The chemical problem at this site was to satisfy two kinds of surface at once: a β-strand edge, whose backbone needs hydrogen-bond partners, and an adjoining hydrophobic patch bordered by charged residues. The target was a DUF370 domain-containing protein from Fictibacillus, and the design was a 69-residue minibinder. All structures and outcomes here were computed, so they are plausible predictions that no experiment has checked.

Target: MLIHLGEDEVIPSKEILAIMDYASFTASALAKGFLSLQQEKKSLTSLCDAQPKSVVITDRQIYLSPLSAATLKKRAEDKGFLGQSWSLK

Starting binder: GPPPPSPGVYLALPDPRRPGELRWVEVPADSPEELRRYVREFRETVRRRGTRLAALAEAIIEAIRALAQ

Folding the sequences together gives this model.
């Protein structure tokens, strides 16, 4: 199953390990250093020209997305299975 | 501003009721016990999937811990 992370980027939802607010993620110096390292290693893809809203973490790649973490999580839930939220309400 | 900030941290953990499926968990900012449990589950998930990104689990875990300030 595929999820849009922005206008042009689509990834399999099963590859996603975590989705975090960009501001929350970069509040940690270790996490900032990790992003810099991934950029040097070309394992970081930015999908936005301005301030990212979220960090999407997969097995292979880190994406900086213009969509909020809540929006992307909602997309991942809706596309991951038969509207699973309704059975857990 | 009145309400506490939402941490905006969502982990994809294995769903024990549906093998091969994922469940999304929002990490709480104000429950250290739930945080420790989710961190433990997340470490296990990363170990099983064999991610190619070195230090990925540690970077994410430290970012999560920074939410507690």
């Amino acid at each position: 199953m595929l999820i849009h992370l922005g206008e042009d980027e689509v990834i399999p939802s099963k590859e996603i390990l975590a989705i975090m607010d960009y501001a929350s993620f970069t509040a940690s110096a270790l996490a900032k250093g990790f992003l810099s390292l991934q950029q040097e290693k070309k394992s970081l893809t930015s999908l936005c020209d301005a301030q990212p809203k979220s960090v999407v973490i997969t097995d292979r790649q880190i994406y900086l997305s213009p969509l909020s973490a809540a929006t992307l999580k909602k997309r991942a839930e809706d596309k991951g299975f038969l509207g699973q939220s309704w059975s857990l309400k | 501003g009145p309400p506490p900030p939402s941490p905006g941290v969502y982990l994809a953990l294995p769903d024990p009721r549906r093998p091969g499926e994922l469940r999304w968990v929002e990490v709480p900012a104000d429950s250290p016990e739930e945080l420790r449990r989710y961190v433990r589950e997340f470490r296990e998930t990363v170990r099983r999937r064999g991610t190619r990104l070195a230090a990925l689990a540690e970077a994410i875990i430290e970012a999560i811990r920074a939410l507690a300030q």

At the start, binder residues G8, Y10 and A12 paired with the backbone of target D21, I19 and L17, while the binder's second helix covered target M20, F25, F34 and I57. Each variant was made from the best design so far, called the parent sequence. Residues below belong to the binder unless marked as the target's.

## Variant 1: E58P

The E58P variant was built from the starting sequence and was predicted to bind neither more nor less strongly. Both glutamate and proline only grazed target L30 from the second helix, so there was little direct interaction to lose. The mutation was not kept.

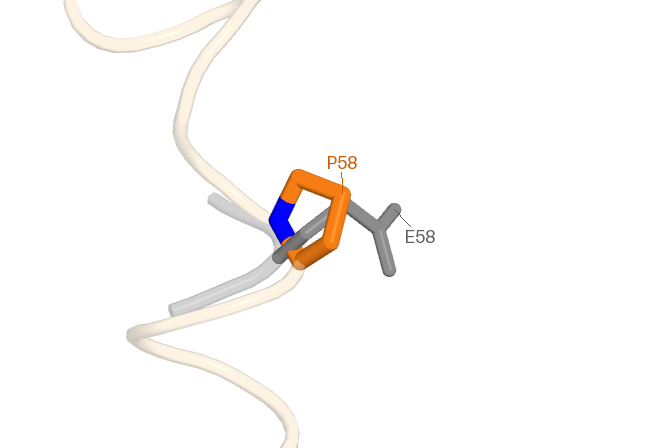
E58P, with no target residue near enough to draw; close-ups show the old side chain in gray, the new one in orange and target residues in blue. Each close-up shows one of several predicted models, with close polar atoms joined by dashes; the text follows the consensus of the predictions, so the two can differ.

## Variant 2: R52A

For R52A, the binding prediction came out level with the parent sequence. This loop arginine had sat near the like charge of target R60, whereas alanine made no lasting contact. Removing the apparent repulsion brought no benefit, and arginine stayed.

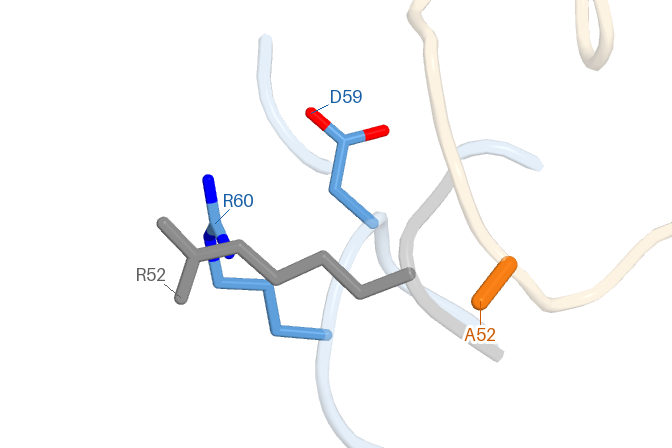
R52A beside target D59 and R60.

## Variant 3: A55G

In the model, A55G seemed to bind more strongly than the parent sequence. Either residue only brushed target F34, but nearby L53 gained packing against target D59, while R49 lost its salt bridge to that aspartate. Glycine may have let the loop before the second helix settle differently. A55G was carried forward.

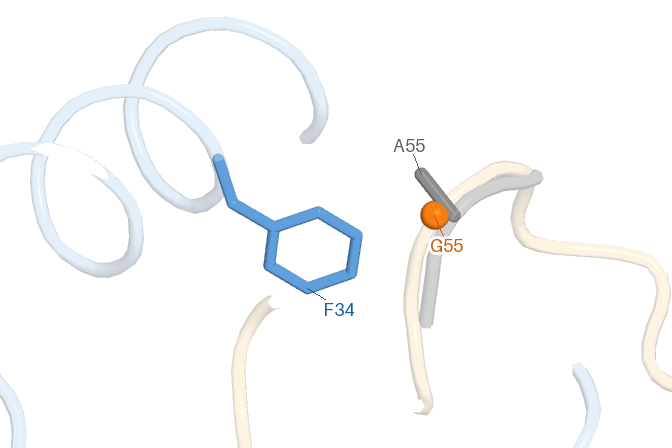
A55G beside target F34.

## Variant 4: Y10I

Against the parent sequence, Y10I was predicted to leave binding about unchanged. Isoleucine preserved the first strand's backbone hydrogen bond to target I19 and its packing against target A69 and K73, but gave up side-chain contact with target I19 and A70. New interactions elsewhere, including a salt bridge from E26 to target K73, may have compensated. Tyrosine was retained.

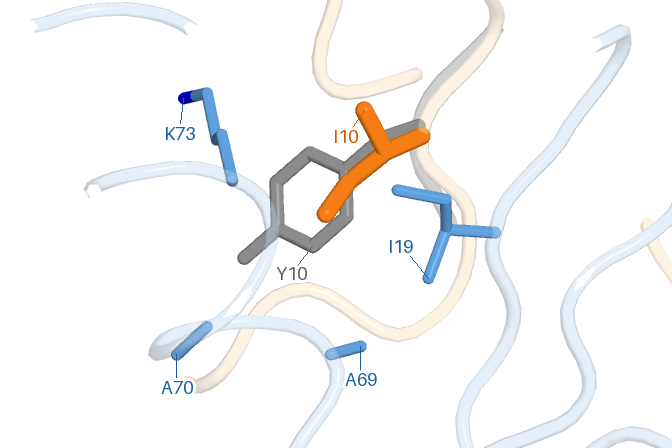
Y10I with target I19, A69, A70 and K73.

## Variant 5: G8P/I60P

For G8P/I60P, computed binding was lower. Proline has no amide hydrogen, and at position 8 the backbone hydrogen bond with target D21 disappeared. P60 still touched target I57, although proline tends to strain a helix. Either mutation could have been responsible, and both were dropped.

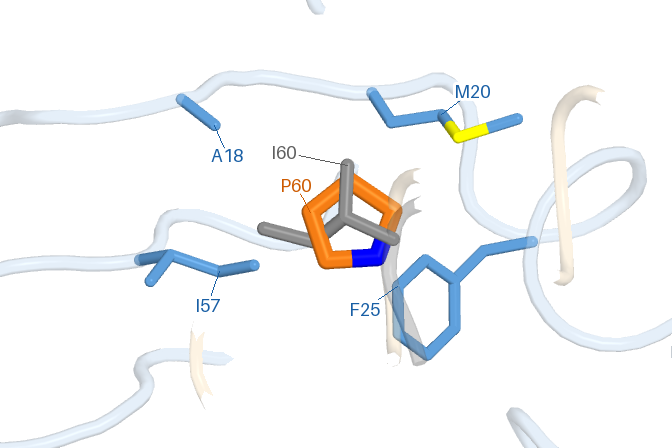
I60P with target A18, M20, F25 and I57.

## Variant 6: V46K

Carrying V46K, the binder formed a weaker predicted interaction than the parent sequence did. Valine in the first helix had lightly touched target L17, while lysine found no stable partner. F42 also lost target A18, and T51 lost its hydrogen bond to the backbone of target D59. A long, charged side chain probably disturbed this hydrophobic corner, and valine stayed.

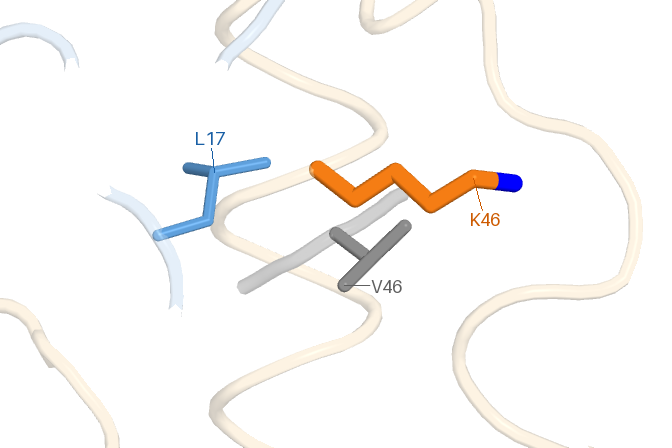
V46K near target L17.

## Variant 7: A12G

Built from the same parent sequence, A12G was modelled as the weaker binder. Alanine had both packed against target L17 and paired with its backbone. Glycine bonded to target I19 instead, suggesting that the strand slipped out of register without a side chain to locate it. The mutation was discarded.

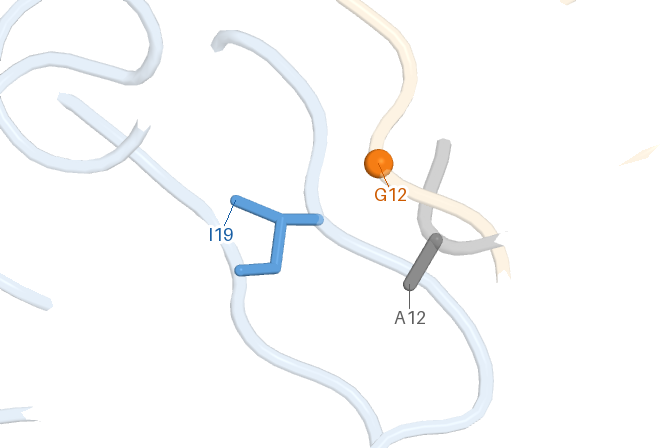
A12G with target I19, the old binder laid onto the new pose.

## Variant 8: L67I

Predicted binding for L67I was on a par with the parent sequence. Near the end of the second helix, both isomers rested against target S24, so the position of the branch apparently mattered little. Leucine remained.

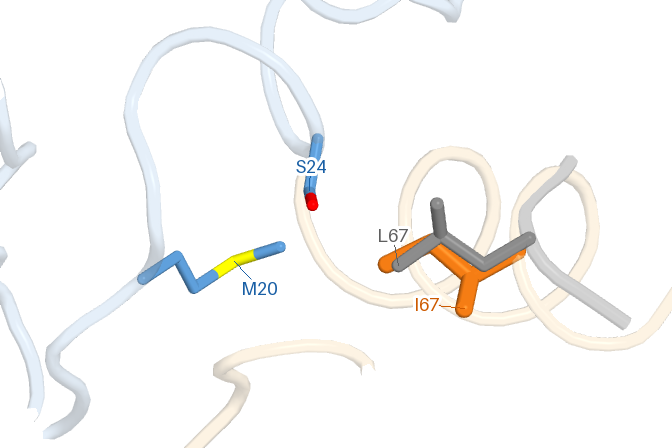
L67I with target M20 and S24.

## Variant 9: F42Y

F42Y appeared in the model to bind far less strongly than the parent sequence. Phenylalanine had reached from the first helix to target L17 and A18. Tyrosine still touched target L17 and even hydrogen-bonded to its backbone, but lost target A18. The new bond probably could not repay the cost of fitting a hydroxyl into a snug, nonpolar space. Phenylalanine stayed.

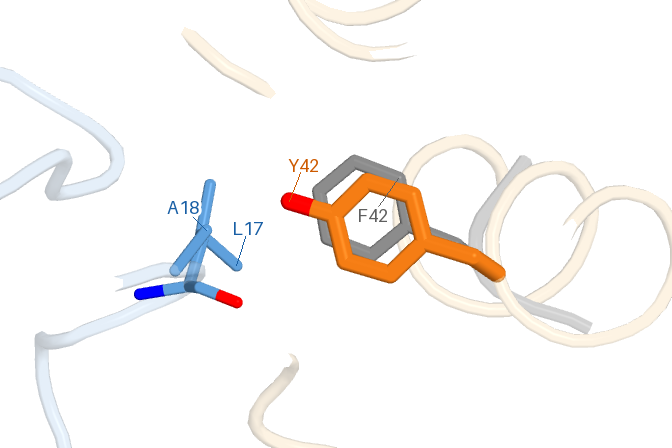
F42Y with target L17 and A18.

## Variant 10: V9M/A54P

Against the parent sequence, V9M/A54P was predicted to make a better binder. Methionine kept valine's contact with target M20 and extended to target S24, while I60 and I64 also closed onto target M20. In the loop, proline skimmed target F34 and Q38 as alanine had, plus target K41. Fuller packing or a stiffer loop could explain the gain, but neither mutation was tested alone. Both were carried forward.

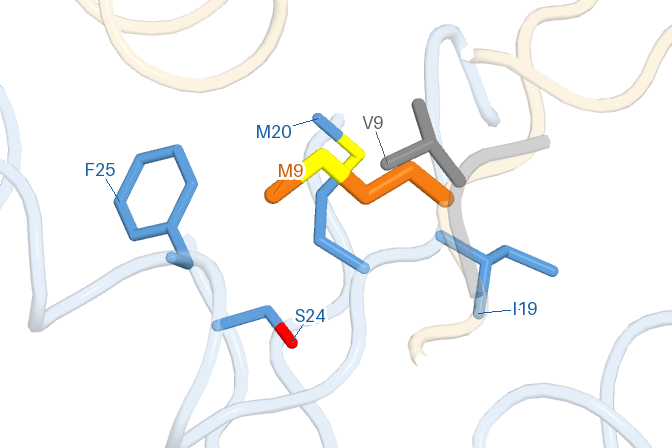
V9M with target I19, M20, S24 and F25.

## Variant 11: F42G

For F42G, expected binding was much lower. Removing the ring ended this position's contact with target L17, and the losses spread: L56 left target L17, M9 left target S24, and I64 left target M20. Together with F42Y, this suggested a need for bulk without a polar tip. The variant was rejected.

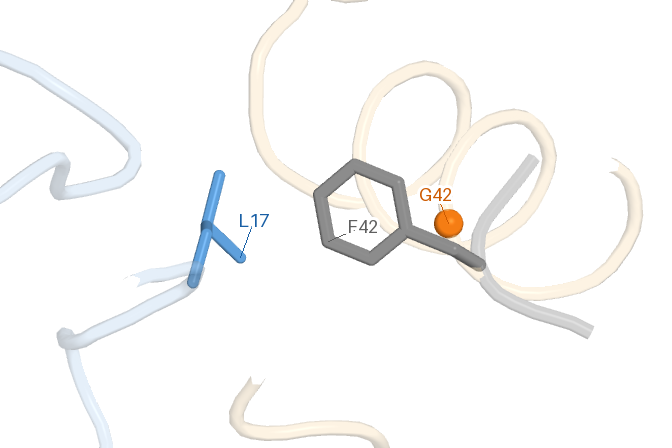
F42G beside target L17.

## Variant 12: R49M

With R49M, the modelled interaction was weaker than that of the parent sequence. Arginine in the first helix had lain against target E15 and L17 and hydrogen-bonded to the backbone of target K14 and E15. Methionine, which cannot donate such bonds, kept only the contact with target L17. The polar head therefore seemed to matter, and arginine was kept.

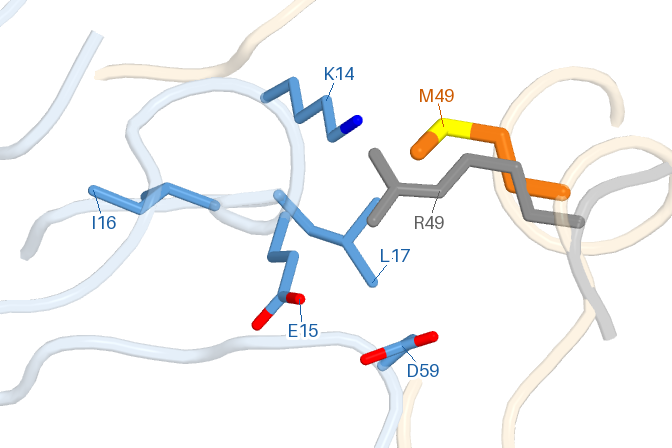
R49M with target K14, E15, I16, L17 and D59.

## Variant 13: A12R

The A12R variant was predicted to be neither stronger nor weaker than the parent sequence. Arginine preserved the pairing and packing with target L17, and added contact with target K14 and hydrogen bonds to the backbone of target S13, K14 and I16. Desolvating and ordering the long side chain may have cancelled those gains. Alanine stayed.

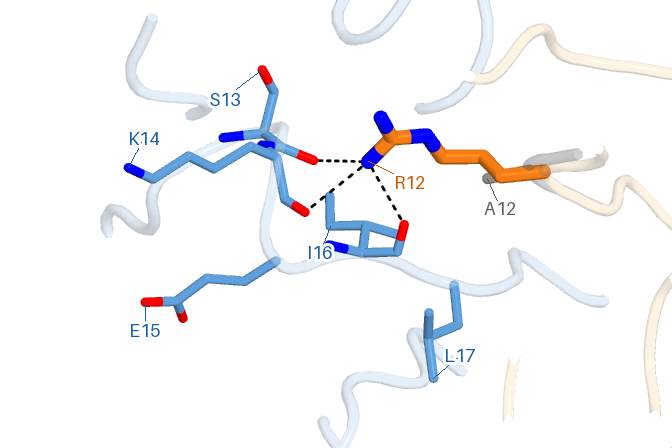
A12R with target S13 through L17.

## Variant 14: P7Y

The binding prediction for P7Y showed parity with the parent sequence. In the loop before the first strand, both residues made only glancing contact with target D21 and S24. The aromatic ring found no new surface and was not adopted.

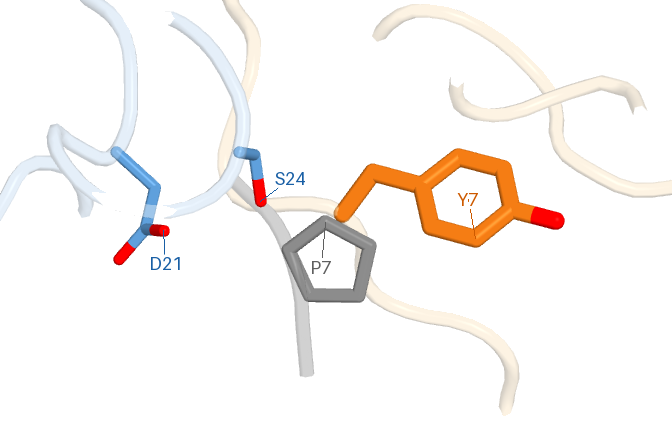
P7Y near target D21 and S24.

## Variant 15: Y10W/R52I

As modelled, Y10W/R52I seemed to bind less strongly than the parent sequence. Tryptophan kept the backbone bond to target I19 and the packing against target A69, A70 and K73, and isoleucine kept arginine's contacts with target D59 and R60. These unchanged contacts did not explain the loss, though L53, L56 and I64 each shed some packing. Neither mutation could be blamed alone, and neither was kept.

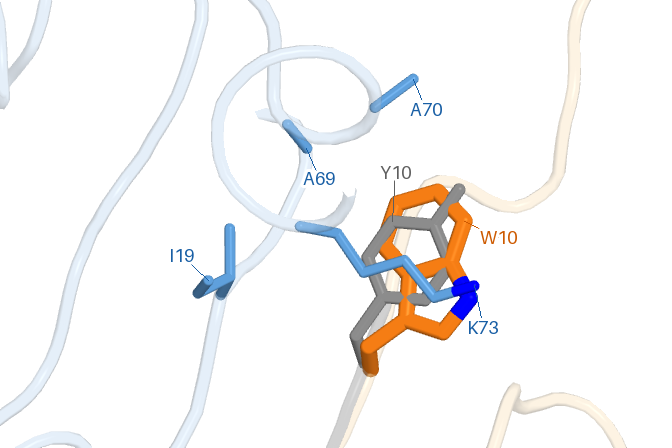
Y10W with target I19, A69, A70 and K73.

## Variant 16: L53Y

Compared with the parent sequence, L53Y was predicted to improve binding. The loop leucine had touched target F34 and the stretch from D59 to I62. Tyrosine lay against target F34, I57 and I62 and hydrogen-bonded to the backbone of target T58, while L56 and A59 gained contact with target F25. A ring with a polar tip plausibly suited this boundary between hydrophobic side chains and accessible backbone. L53Y was carried forward.

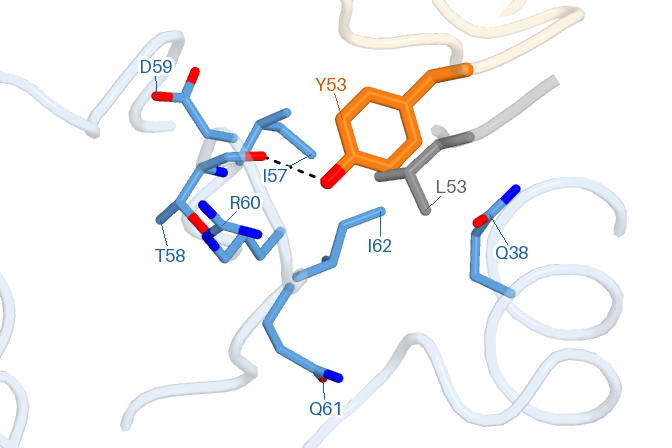
L53Y with target Q38 and I57 through I62.

## Variant 17: L67A

For L67A, predicted binding was lower. Leucine had covered target S24 and A27, whereas alanine scarcely reached the serine. Since isoleucine had been tolerated earlier, size seemed to count for more than exact shape. Leucine was retained.

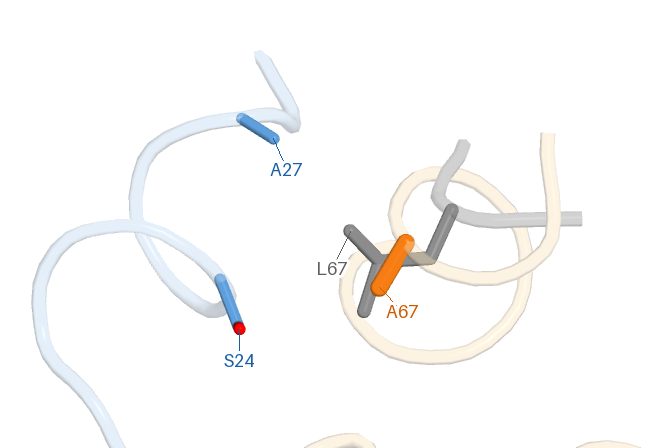
L67A with target S24 and A27.

## Variant 18: L56Q/E58D

Carrying L56Q/E58D, the binder formed a far weaker computed interaction than the parent sequence did. Glutamine stayed against target F34 and I57 but lost target F25, and Y53 came away from target F34 and I57. Aspartate lost only a faint contact with target L30. A polar amide in the hydrophobic patch was the likelier cause, although the mutations were not separated. Both were dropped.

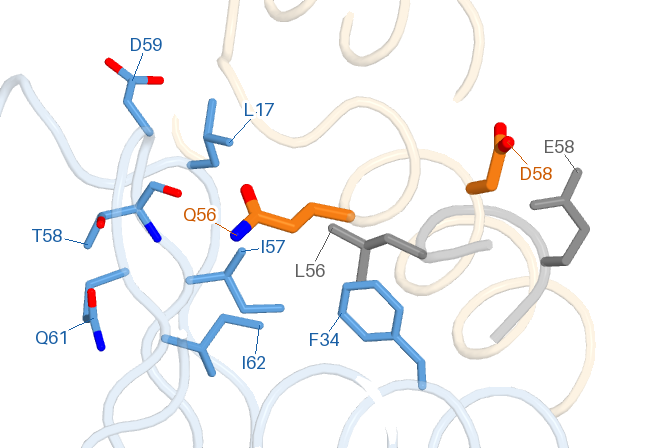
L56Q/E58D with target residues including L17, F34, I57 and I62.

## Variant 19: A66R

Made from the parent sequence, A66R was predicted to bind about equally well. Its contact near the end of the second helix moved from target A27 to S28, and L67 also lost target A27 while E62 gained target S28. This looked like an even exchange at the rim, and alanine stayed.

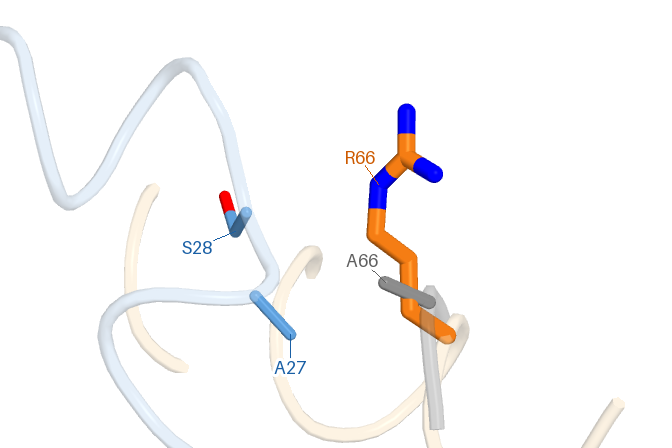
A66R with target A27 and S28.

## What the predictions favored

The best design combined V9M/L53Y/A54P/A55G. It was predicted to bind far better than the starting binder, with a confidently modelled interface.

Final binder: GPPPPSPGMYLALPDPRRPGELRWVEVPADSPEELRRYVREFRETVRRRGTRYPGLAEAIIEAIRALAQ

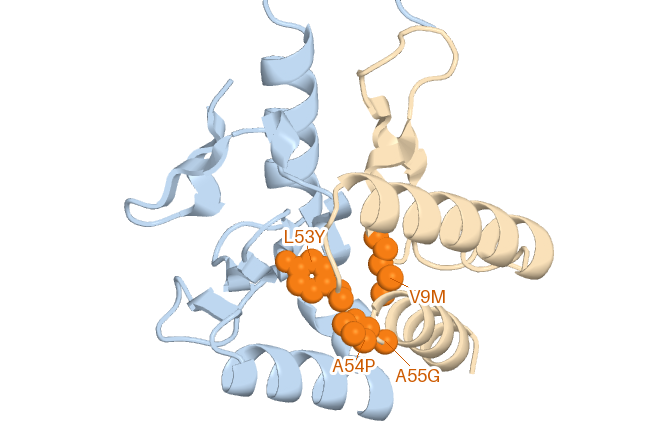
The final complex, with the target in pale blue, the binder in pale orange and side chains that differ from the start as orange spheres.

The predictions favored an intact backbone pairing of G8, Y10 and A12 with target D21, I19 and L17. Position 12 accepted alanine or arginine but not glycine, and position 10 accepted tyrosine or isoleucine. Around target L17, they favored phenylalanine at 42, valine over lysine at 46, and an arginine at 49 able to bond to target backbone. W24 lay across target I16, I19, K73, A76 and E77, but was never varied.

On the hydrophobic patch, the preferred arrangement had tyrosine at 53, leucine at 56 and a large aliphatic residue at 67, with glycine at 55 in the loop. M9 and P54 were favored as a pair. Single mutations at the peripheral positions 7, 52, 58 and 66 made little difference.

The predictions argued most strongly against removing or hydroxylating the F42 ring. With less certainty, because the mutations came in pairs, they also argued against a polar residue at 56 and proline at 8 or 60. Extra hydrogen bonds alone did not ensure better predicted binding: a new tyrosine hydroxyl reached target backbone at both 42 and 53, yet tyrosine was favored only at 53.